# Side-chain preferences at the interface with an SRPBCC domain protein

A phenylalanine carried on a loop is the most distinctive residue of the site examined here, on an SRPBCC domain-containing protein from Acidobacteriota. Nearby lie a pair of arginines, a short strand and a stretch of hydrophobic helix. The binder is a helical miniprotein of 78 residues. All structures and binding changes described here come from computational prediction, with no laboratory measurement.

Target sequence: MNELRTEIEIDAAPEKIWAVLLDFERYPAWNPLIRSISGEASKGSRLLVRIKPEGGIGMTLRPEVIAADENKKLAWKGQLGFSGIFDGRHEFIINKNGSGRVVFVHREQFSGFLVPIIWPFFEKKVKRGFEDMNAALKRVAEGS

Starting binder: DDEDDDDENLIQLLQMILPQLKKLLKKNKKNGNSKVTKAIKKLIDALEQLAAVVESNDDDYEAKKAAAKKVKKAVKEL

Here is the predicted structure of the unmutated complex.
């Protein structure tokens, strides 16, 4: 099991961050990683997600929502090919820390028999994509 | 179709990593262990077979499963 986990502090209420994350129509205007996303943010629904990190290859994914806990967590799972080859569990998590500020956690867990082969080639690029999105979310949520 | 998108994404990923594995094979032939070189070659062959089966668009799940099993075995041997 391989995991990418990034965090960023955001000076905004959880409700504001949640609203930005669920405003799927606005993603093309701000999100440098998730170029478009559509569907219903409810458990069991499938999304249509276009991911393209800067300078990278774009992919169209149809993940299944596994959690949509208001103001707390939006998560989905997906796969390349069929299950067991290269599977991902993606999470957006909104936590309050001890200072009352919000920590946004952006993480994904990868599993499947191709992960050990693919990981060295893609891990750094994907992590940079997560960090780019996190910074953009912070800017929008804190906005002037 | 949802299944077609998953297959296309797998093909894209394999097309990205196969050239890098072939480059690694050439380096290992020059400087490396023949056992490791053989294992990398088996993996490349298995991945090419998986890509070909997925790309055929025949929806032959058993052929895809068999090709995936060969890849899994080749990964385990590394």
């Amino acid at each position: 099991m391989n995991e990418l986990r990034t965090e960023i502090e955001i000076d905004a209420a959880p409700e504001k961050i949640w609203a930005v994350l669920l405003d799927f129509e606005r993603y093309p205007a701000w999100n440098p990683l998730i170029r478009s996303i559509s569907g219903e943010a409810s458990k069991g629904s499938r999304l249509l997600v276009r991911i393209k990190p800067e300078g990278g290859i774009g992919m169209t994914l149809r993940p299944e929502v596994i959690a949509a806990d208001e103001n707390k967590k939006l998560a989905w799972k997906g796969q390349l090919g069929f299950s067991g080859i290269f599977d991902g569990r993606h999470e957006f998590i909104i936590n309050k820390n001890g200072s009352g500020r919000v920590v946004f956690v952006h993480r994904e867990q990868f599993s499947g028999f191709l992960v050990p082969i693919i990981w060295p080639f893609f891990e750094k690029k994907v992590k940079r994509g997560f960090e780019d999105m996190n910074a953009a979310l912070k800017r929008v949520a804190e906005g002037s | 179709d949802d299944e077609d998108d998953d297959d296309e994404n797998l093909i894209q990923l394999l097309q990205m990593i196969l050239p890098q594995l072939k480059k690694l094979l050439k380096k290992n032939k020059k400087n490396g262990n023949s056992k490791v070189t053989k294992a990398i070659k088996k993996l490349i062959d298995a991945l090419e077979q998986l890509a070909a089966v997925v790309e055929s668009n025949d929806d032959d799940y058993e052929a895809k499963k068999a090709a995936a099993k060969k890849v899994k075995k080749a990964v385990k041997e590394l």

Each mutant is made from, and compared with, the parent sequence, meaning the best design up to that point. Mutated positions always belong to the binder, and the residues they contact belong to the target.

## The first helix and the target's strand

The first mutant combines Q12I and I17Y. Gln12 hydrogen-bonds to the backbone of target Gly58, while Ile17 only grazes Ile117, Ile118 and Phe121. According to the prediction, this variant binds worse than the parent sequence. Ile12 rests on Met59, and Tyr17 on Ile118, Phe121 and Phe122. The added packing may not repay the lost hydrogen bond, or the tyrosine may be too bulky.

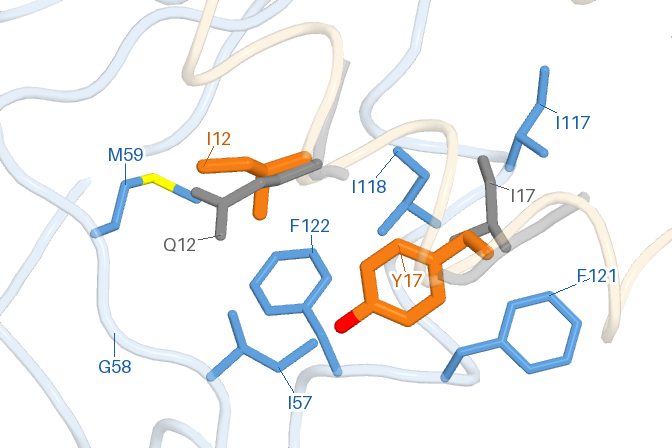
I17Y and Q12I near target Gly58, Met59, Ile118 and Phe121, with old side chains gray, new ones orange and target residues blue. Only one of the repeated predictions is pictured each time, with dashes for its possible hydrogen bonds; the text follows the consensus of the predictions, so the two can differ.

N9M and V71H alter Asn9, which lies against target Met59 and Leu80 and hydrogen-bonds to the Thr60 backbone, and Val71, which meets Phe113 from the third helix. Incorporating them is predicted to reduce affinity sharply. The mutant cannot be placed reliably on the target. Methionine cannot keep the hydrogen bond and histidine brings polarity to a nonpolar contact, so either could be responsible.

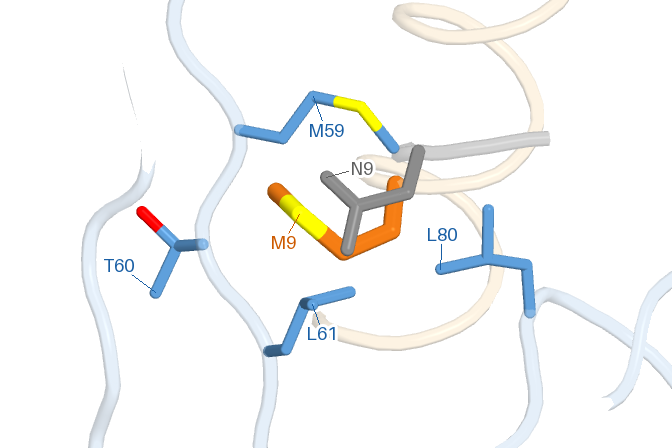
N9M beside target Met59, Thr60, Leu61 and Leu80.

D5T replaces an aspartate that forms a salt bridge with target Arg62. After this mutation, the binder shows a predicted gain in affinity, and it becomes the parent sequence. Thr5 still lies against Arg62, and binder Lys65 now reaches Phe82. The salt bridge is evidently dispensable, perhaps because threonine eases repulsion within the binder's very acidic N-terminus.

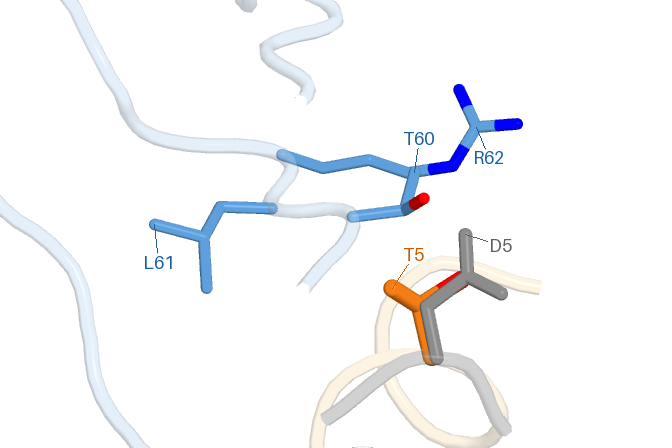
D5T with target Thr60, Leu61 and Arg62.

## Around the loop bearing target Phe82

D7N, N9L and A68I come together. Asp7 brushes target Gly81, Asn9 bonds to the Thr60 backbone, and Ala68 sits against Phe82 and Phe113. This form of the binder is predicted to grip less tightly. Asn7 has no lasting contact, Ile68 keeps the same partners, and Leu9 retains only Leu80. Although binder Gln12 takes over bonding to Thr60, Asp2 loses its salt bridges and Leu10 leaves Leu80, suggesting that the first helix shifts unfavorably.

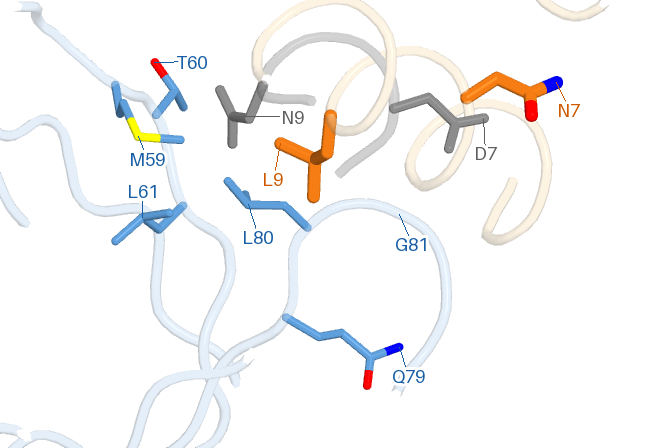
N9L and D7N near target Thr60, Leu80 and Gly81.

D6N is paired with Y61H. Asp6 lies against target Gln79 and Gly81, making a backbone-to-backbone hydrogen bond with the latter, and Tyr61 contacts Phe82. Put simply, the pair leaves the binder sticking about as before in the model, and is not kept. Asn6 preserves the aspartate's contacts, as befits a bond that needs no side-chain charge. Both His61 and binder Lys65 are out of steady contact with Phe82, apparently at little cost.

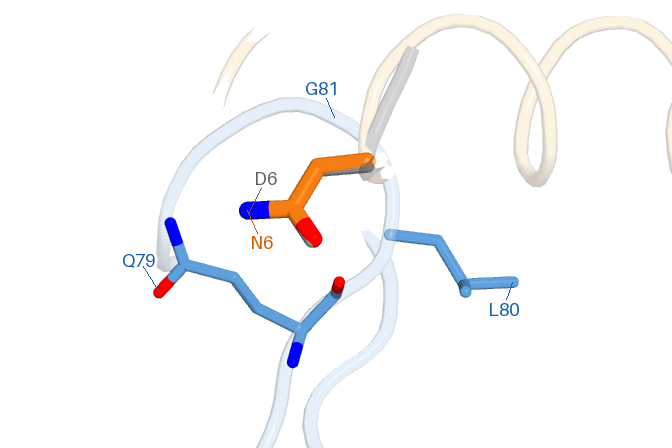
D6N beside target Gln79, Leu80 and Gly81.

D2G and V75R change Asp2, which forms salt bridges with target Arg46 and Arg62, and Val75, which rests on Ile117. According to the prediction, the variant binds worse than its parent. Gly2 makes no steady contact, while Arg75 lies along Pro116 and Ile117. Glycine may loosen the helix as it gives up the arginines, and a charge may suit the hydrophobic patch poorly.

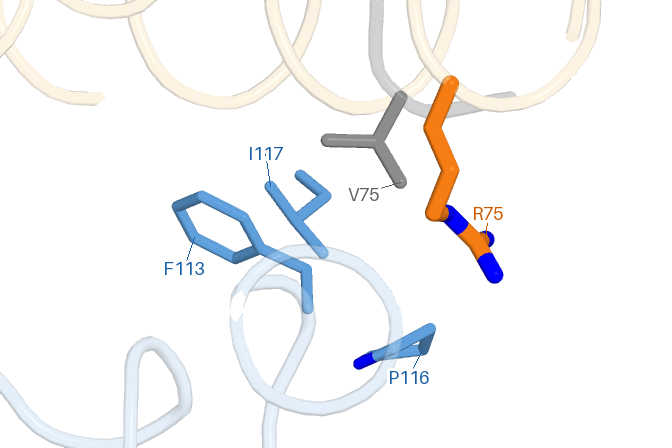
V75R near target Phe113, Pro116 and Ile117.

D6S, N9T and Q20L affect the Gly81 bond of Asp6, the Thr60 bond of Asn9 and the contact of Gln20 with target Phe121. Incorporating them is expected to reduce affinity. Thr9 and Leu20 keep their predecessors' contacts, but Ser6 only skims the loop, and binder Gln12 loses its bond to Gly58. The missing backbone bonds are a plausible cause.

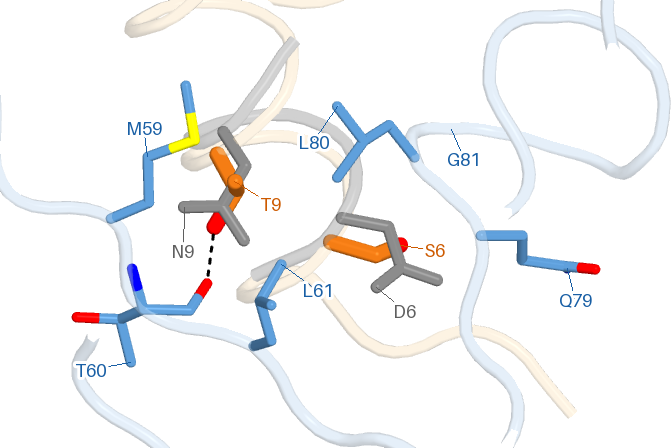
N9T and D6S near target Thr60, Gln79 and Gly81.

The next mutant carries L14W, K64M and A68F. Leu14 grazes target Leu114, Lys64 grazes Phe82, and Ala68 meets Phe82 and Phe113. After these mutations, the binder shows a large predicted loss in affinity. No dependable complex emerges. Crowding by the new aromatic rings is plausible, especially as both mutants that enlarge Ala68 fare poorly, though neither tests that position alone.

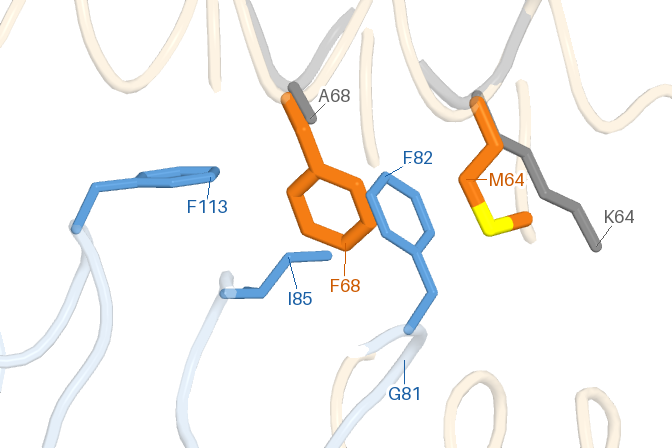
A68F and K64M, overlaid on the parent's pose, near target Phe82, Ile85 and Phe113.

## The target's hydrophobic helix and neighboring loops

D6N and D7N return, now with I17L. Both aspartates lie by target Gly81, and Ile17 contacts Ile118. This form is predicted to grip about as tightly as the parent, which is retained. The asparagines behave like the aspartates, and Leu17 turns to Ile117 and Phe121. Binder Lys64 replaces Tyr61 and Lys65 at Phe82, so contacts seem merely to be exchanged.

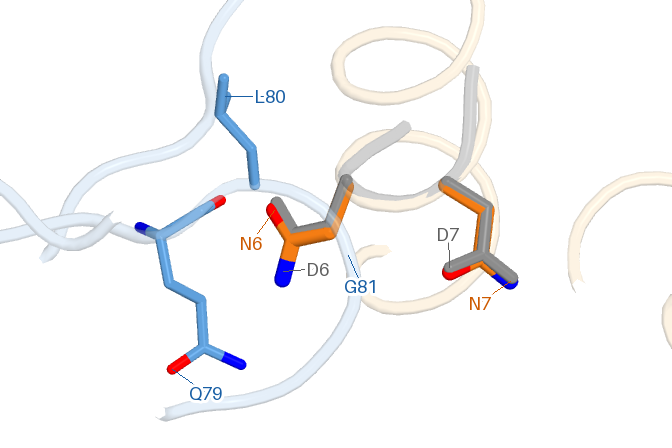
D6N and D7N beside target Gln79, Leu80 and Gly81.

L13F and L21K replace Leu13, which nestles among target Met59, Leu80 and Ile118, and Leu21, which covers Ile117 and Phe121. In short, the modelled binder sticks much as before, and the parent stands. Phe13 additionally reaches Phe122, whereas Lys21 hardly meets its partners and binder Asn9 leaves Leu80. A gain and a loss may cancel, or neither mutation may matter much.

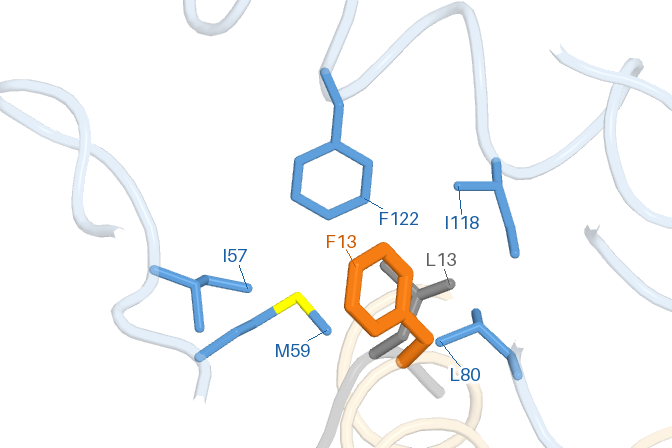
L13F among target Met59, Leu80, Ile118 and Phe122.

K65H and L78Y alter Lys65, which lies on target Phe82, and the C-terminal Leu78, which just reaches Ile117. According to the prediction, this variant binds better, and both mutations are carried forward. His65 keeps the Phe82 contact, although binder Tyr61 loses it, and Tyr78 settles onto Ile117. Each ring offers a flat face to a nonpolar partner, and either may supply the gain.

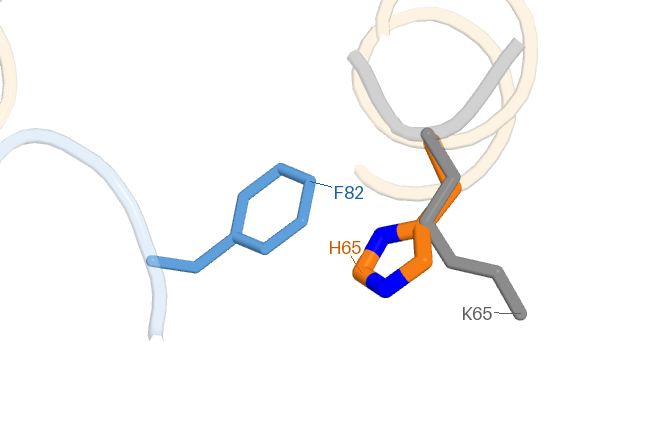
K65H with target Phe82.

H65Y and K72V then change the histidine at target Phe82 and a lysine lying against Phe113. Incorporating the pair is predicted to lower affinity. Val72 still meets Phe113, but Tyr65 has no stable contact. The larger ring may fit poorly beside Phe82, though shortening residue 72 could also contribute.

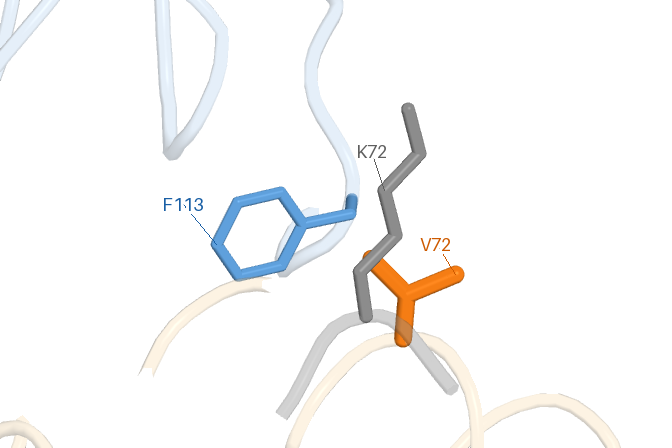
K72V with target Phe113.

L10E and Y78F replace Leu10, set against target Leu80, Gly81 and Ile85, and Tyr78 on Ile117. After these mutations, predicted affinity falls far below the parent's. The binder's position becomes uncertain. Forcing a carboxylate into a hydrophobic contact seems a likelier cause than removing a terminal residue's hydroxyl, but the two are not tested separately.

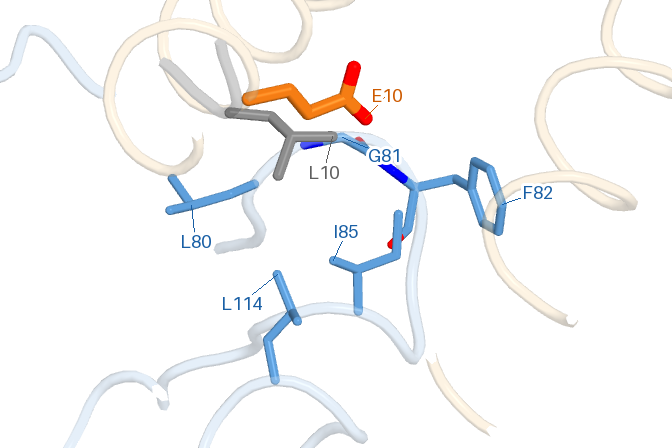
L10E, overlaid on the parent's pose, near target Leu80, Gly81 and Ile85.

D6N, L13M and L18I involve Asp6 at target Gln79 and Gly81, Leu13 on Leu80 and Ile118, and Leu18, which has no regular target contact. This form is predicted to grip more tightly and becomes the parent sequence. Asn6 keeps the backbone bond, Ile18 stays clear of the target, and Met13 extends to Phe122, while binder Leu21 leaves Ile117. Flexible methionine may fill the space well, but Phe13 also reached Phe122 without a net gain, so the credit is uncertain.

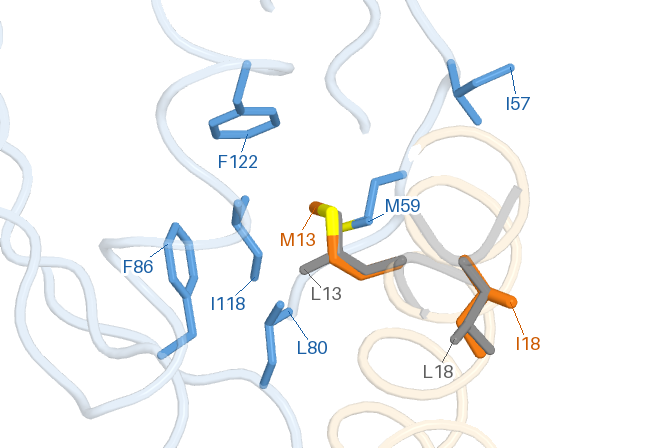
L13M and L18I, with target Leu80, Phe86, Ile118 and Phe122.

I17L is now made alone, replacing the isoleucine on target Ile118. Put simply, the binder is expected to stick about as before, and Ile17 stays. Leu17 adds Ile117 and Phe121 as partners, and binder Leu21 regains Ile117. Broader contact thus need not improve the prediction, and these similar side chains appear interchangeable.

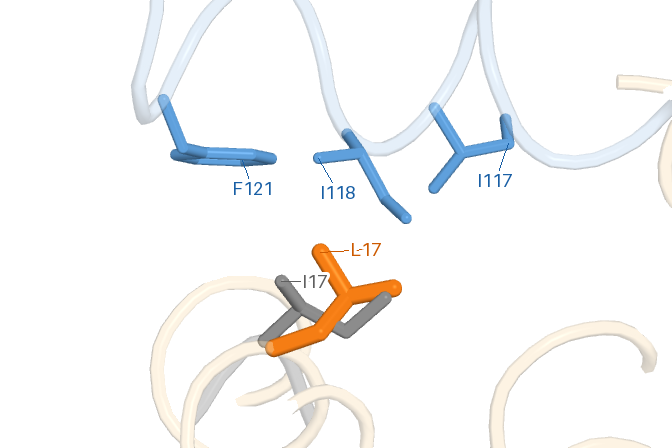
I17L against target Ile117, Ile118 and Phe121.

## Near the target's arginines

N6H, N9Y and L43W replace the asparagines bonded to target Gly81 and Thr60, and a second-helix leucine on Ile117. According to the prediction, the variant binds far worse than its parent. His6 adds hydrogen bonds to Arg46 and Gln79, Trp43 stays on Ile117, and Tyr9 bonds to the backbone of Arg62 instead of Thr60. Elsewhere the binder loses the Asp2 salt bridge with Arg62, the Gln12 bond to Gly58 and the Tyr78 contact with Ile117. The larger side chains probably disturb its seating.

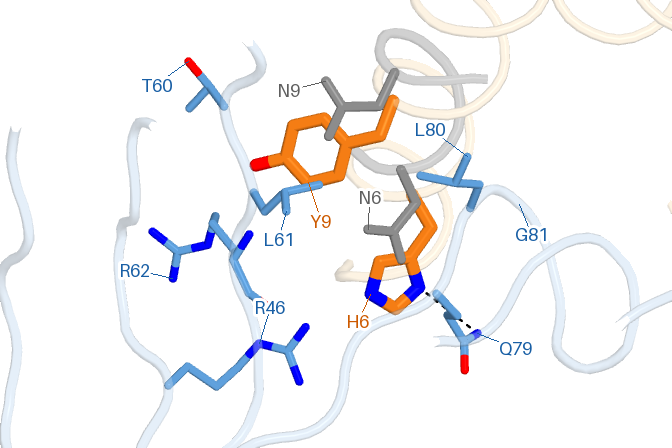
N9Y and N6H near target Arg46, Thr60, Arg62 and Gln79.

D2V and V71A change Asp2, salt-bridged to target Arg46 and Arg62, and Val71 on Phe113. Incorporating them is predicted to boost affinity, and both are kept. Val2 lies against both arginines, and Ala71 still meets Phe113. Unlike glycine, valine may cover the arginines' hydrocarbon stems, while alanine favors helix formation and could let the third helix sit closer. Their contributions cannot be separated.

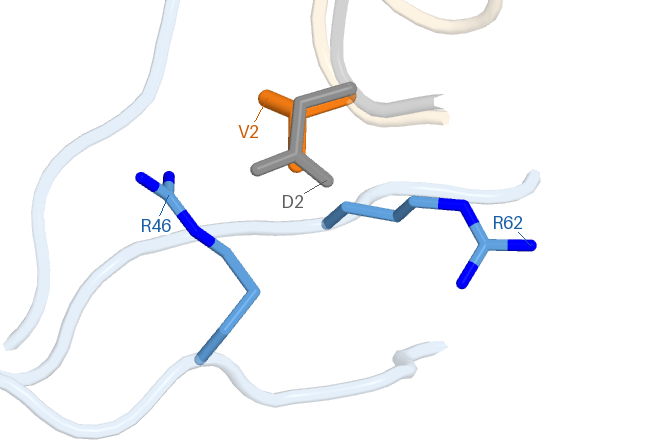
D2V with target Arg46 and Arg62.

## What the target asks of a binder

The best design overall carries D2V, D5T, D6N, L13M, L18I, K65H, V71A and L78Y. It is predicted to bind far better than the starting design, with a confidently modelled interface.

Final binder: DVEDTNDENLIQMLQMIIPQLKKLLKKNKKNGNSKVTKAIKKLIDALEQLAAVVESNDDDYEAKHAAAKKAKKAVKEY

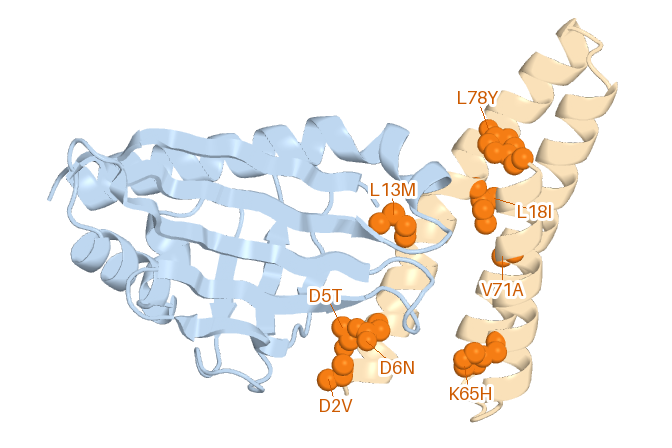
The final complex, with the target pale blue, the binder pale orange and side chains that differ from the start as orange spheres.

The predictions favor a first helix that combines hydrogen bonds to the target's backbone with hydrophobic packing. Binder Asn6 (or aspartate), Asn9 and Gln12 bond to target Gly81, Thr60 and Gly58, respectively. Leu10, Met13 and isoleucine or leucine at 17 cover the nonpolar surface formed by target Leu80, Ile85, Ile118 and Phe122. Target Arg46 and Arg62 do not demand acidic partners, and are well served by binder Val2 and Thr5.

On the other flank, the predictions favor binder His65 at target Phe82, small residues at 68 and 71 against Phe113, and Leu43, Val75 and Tyr78 around Ile117. They argue against replacing Asn9, adding bulk at 68 or 71, and placing charge at 10 or 75, although each of these cautions rests on mutants carrying several mutations.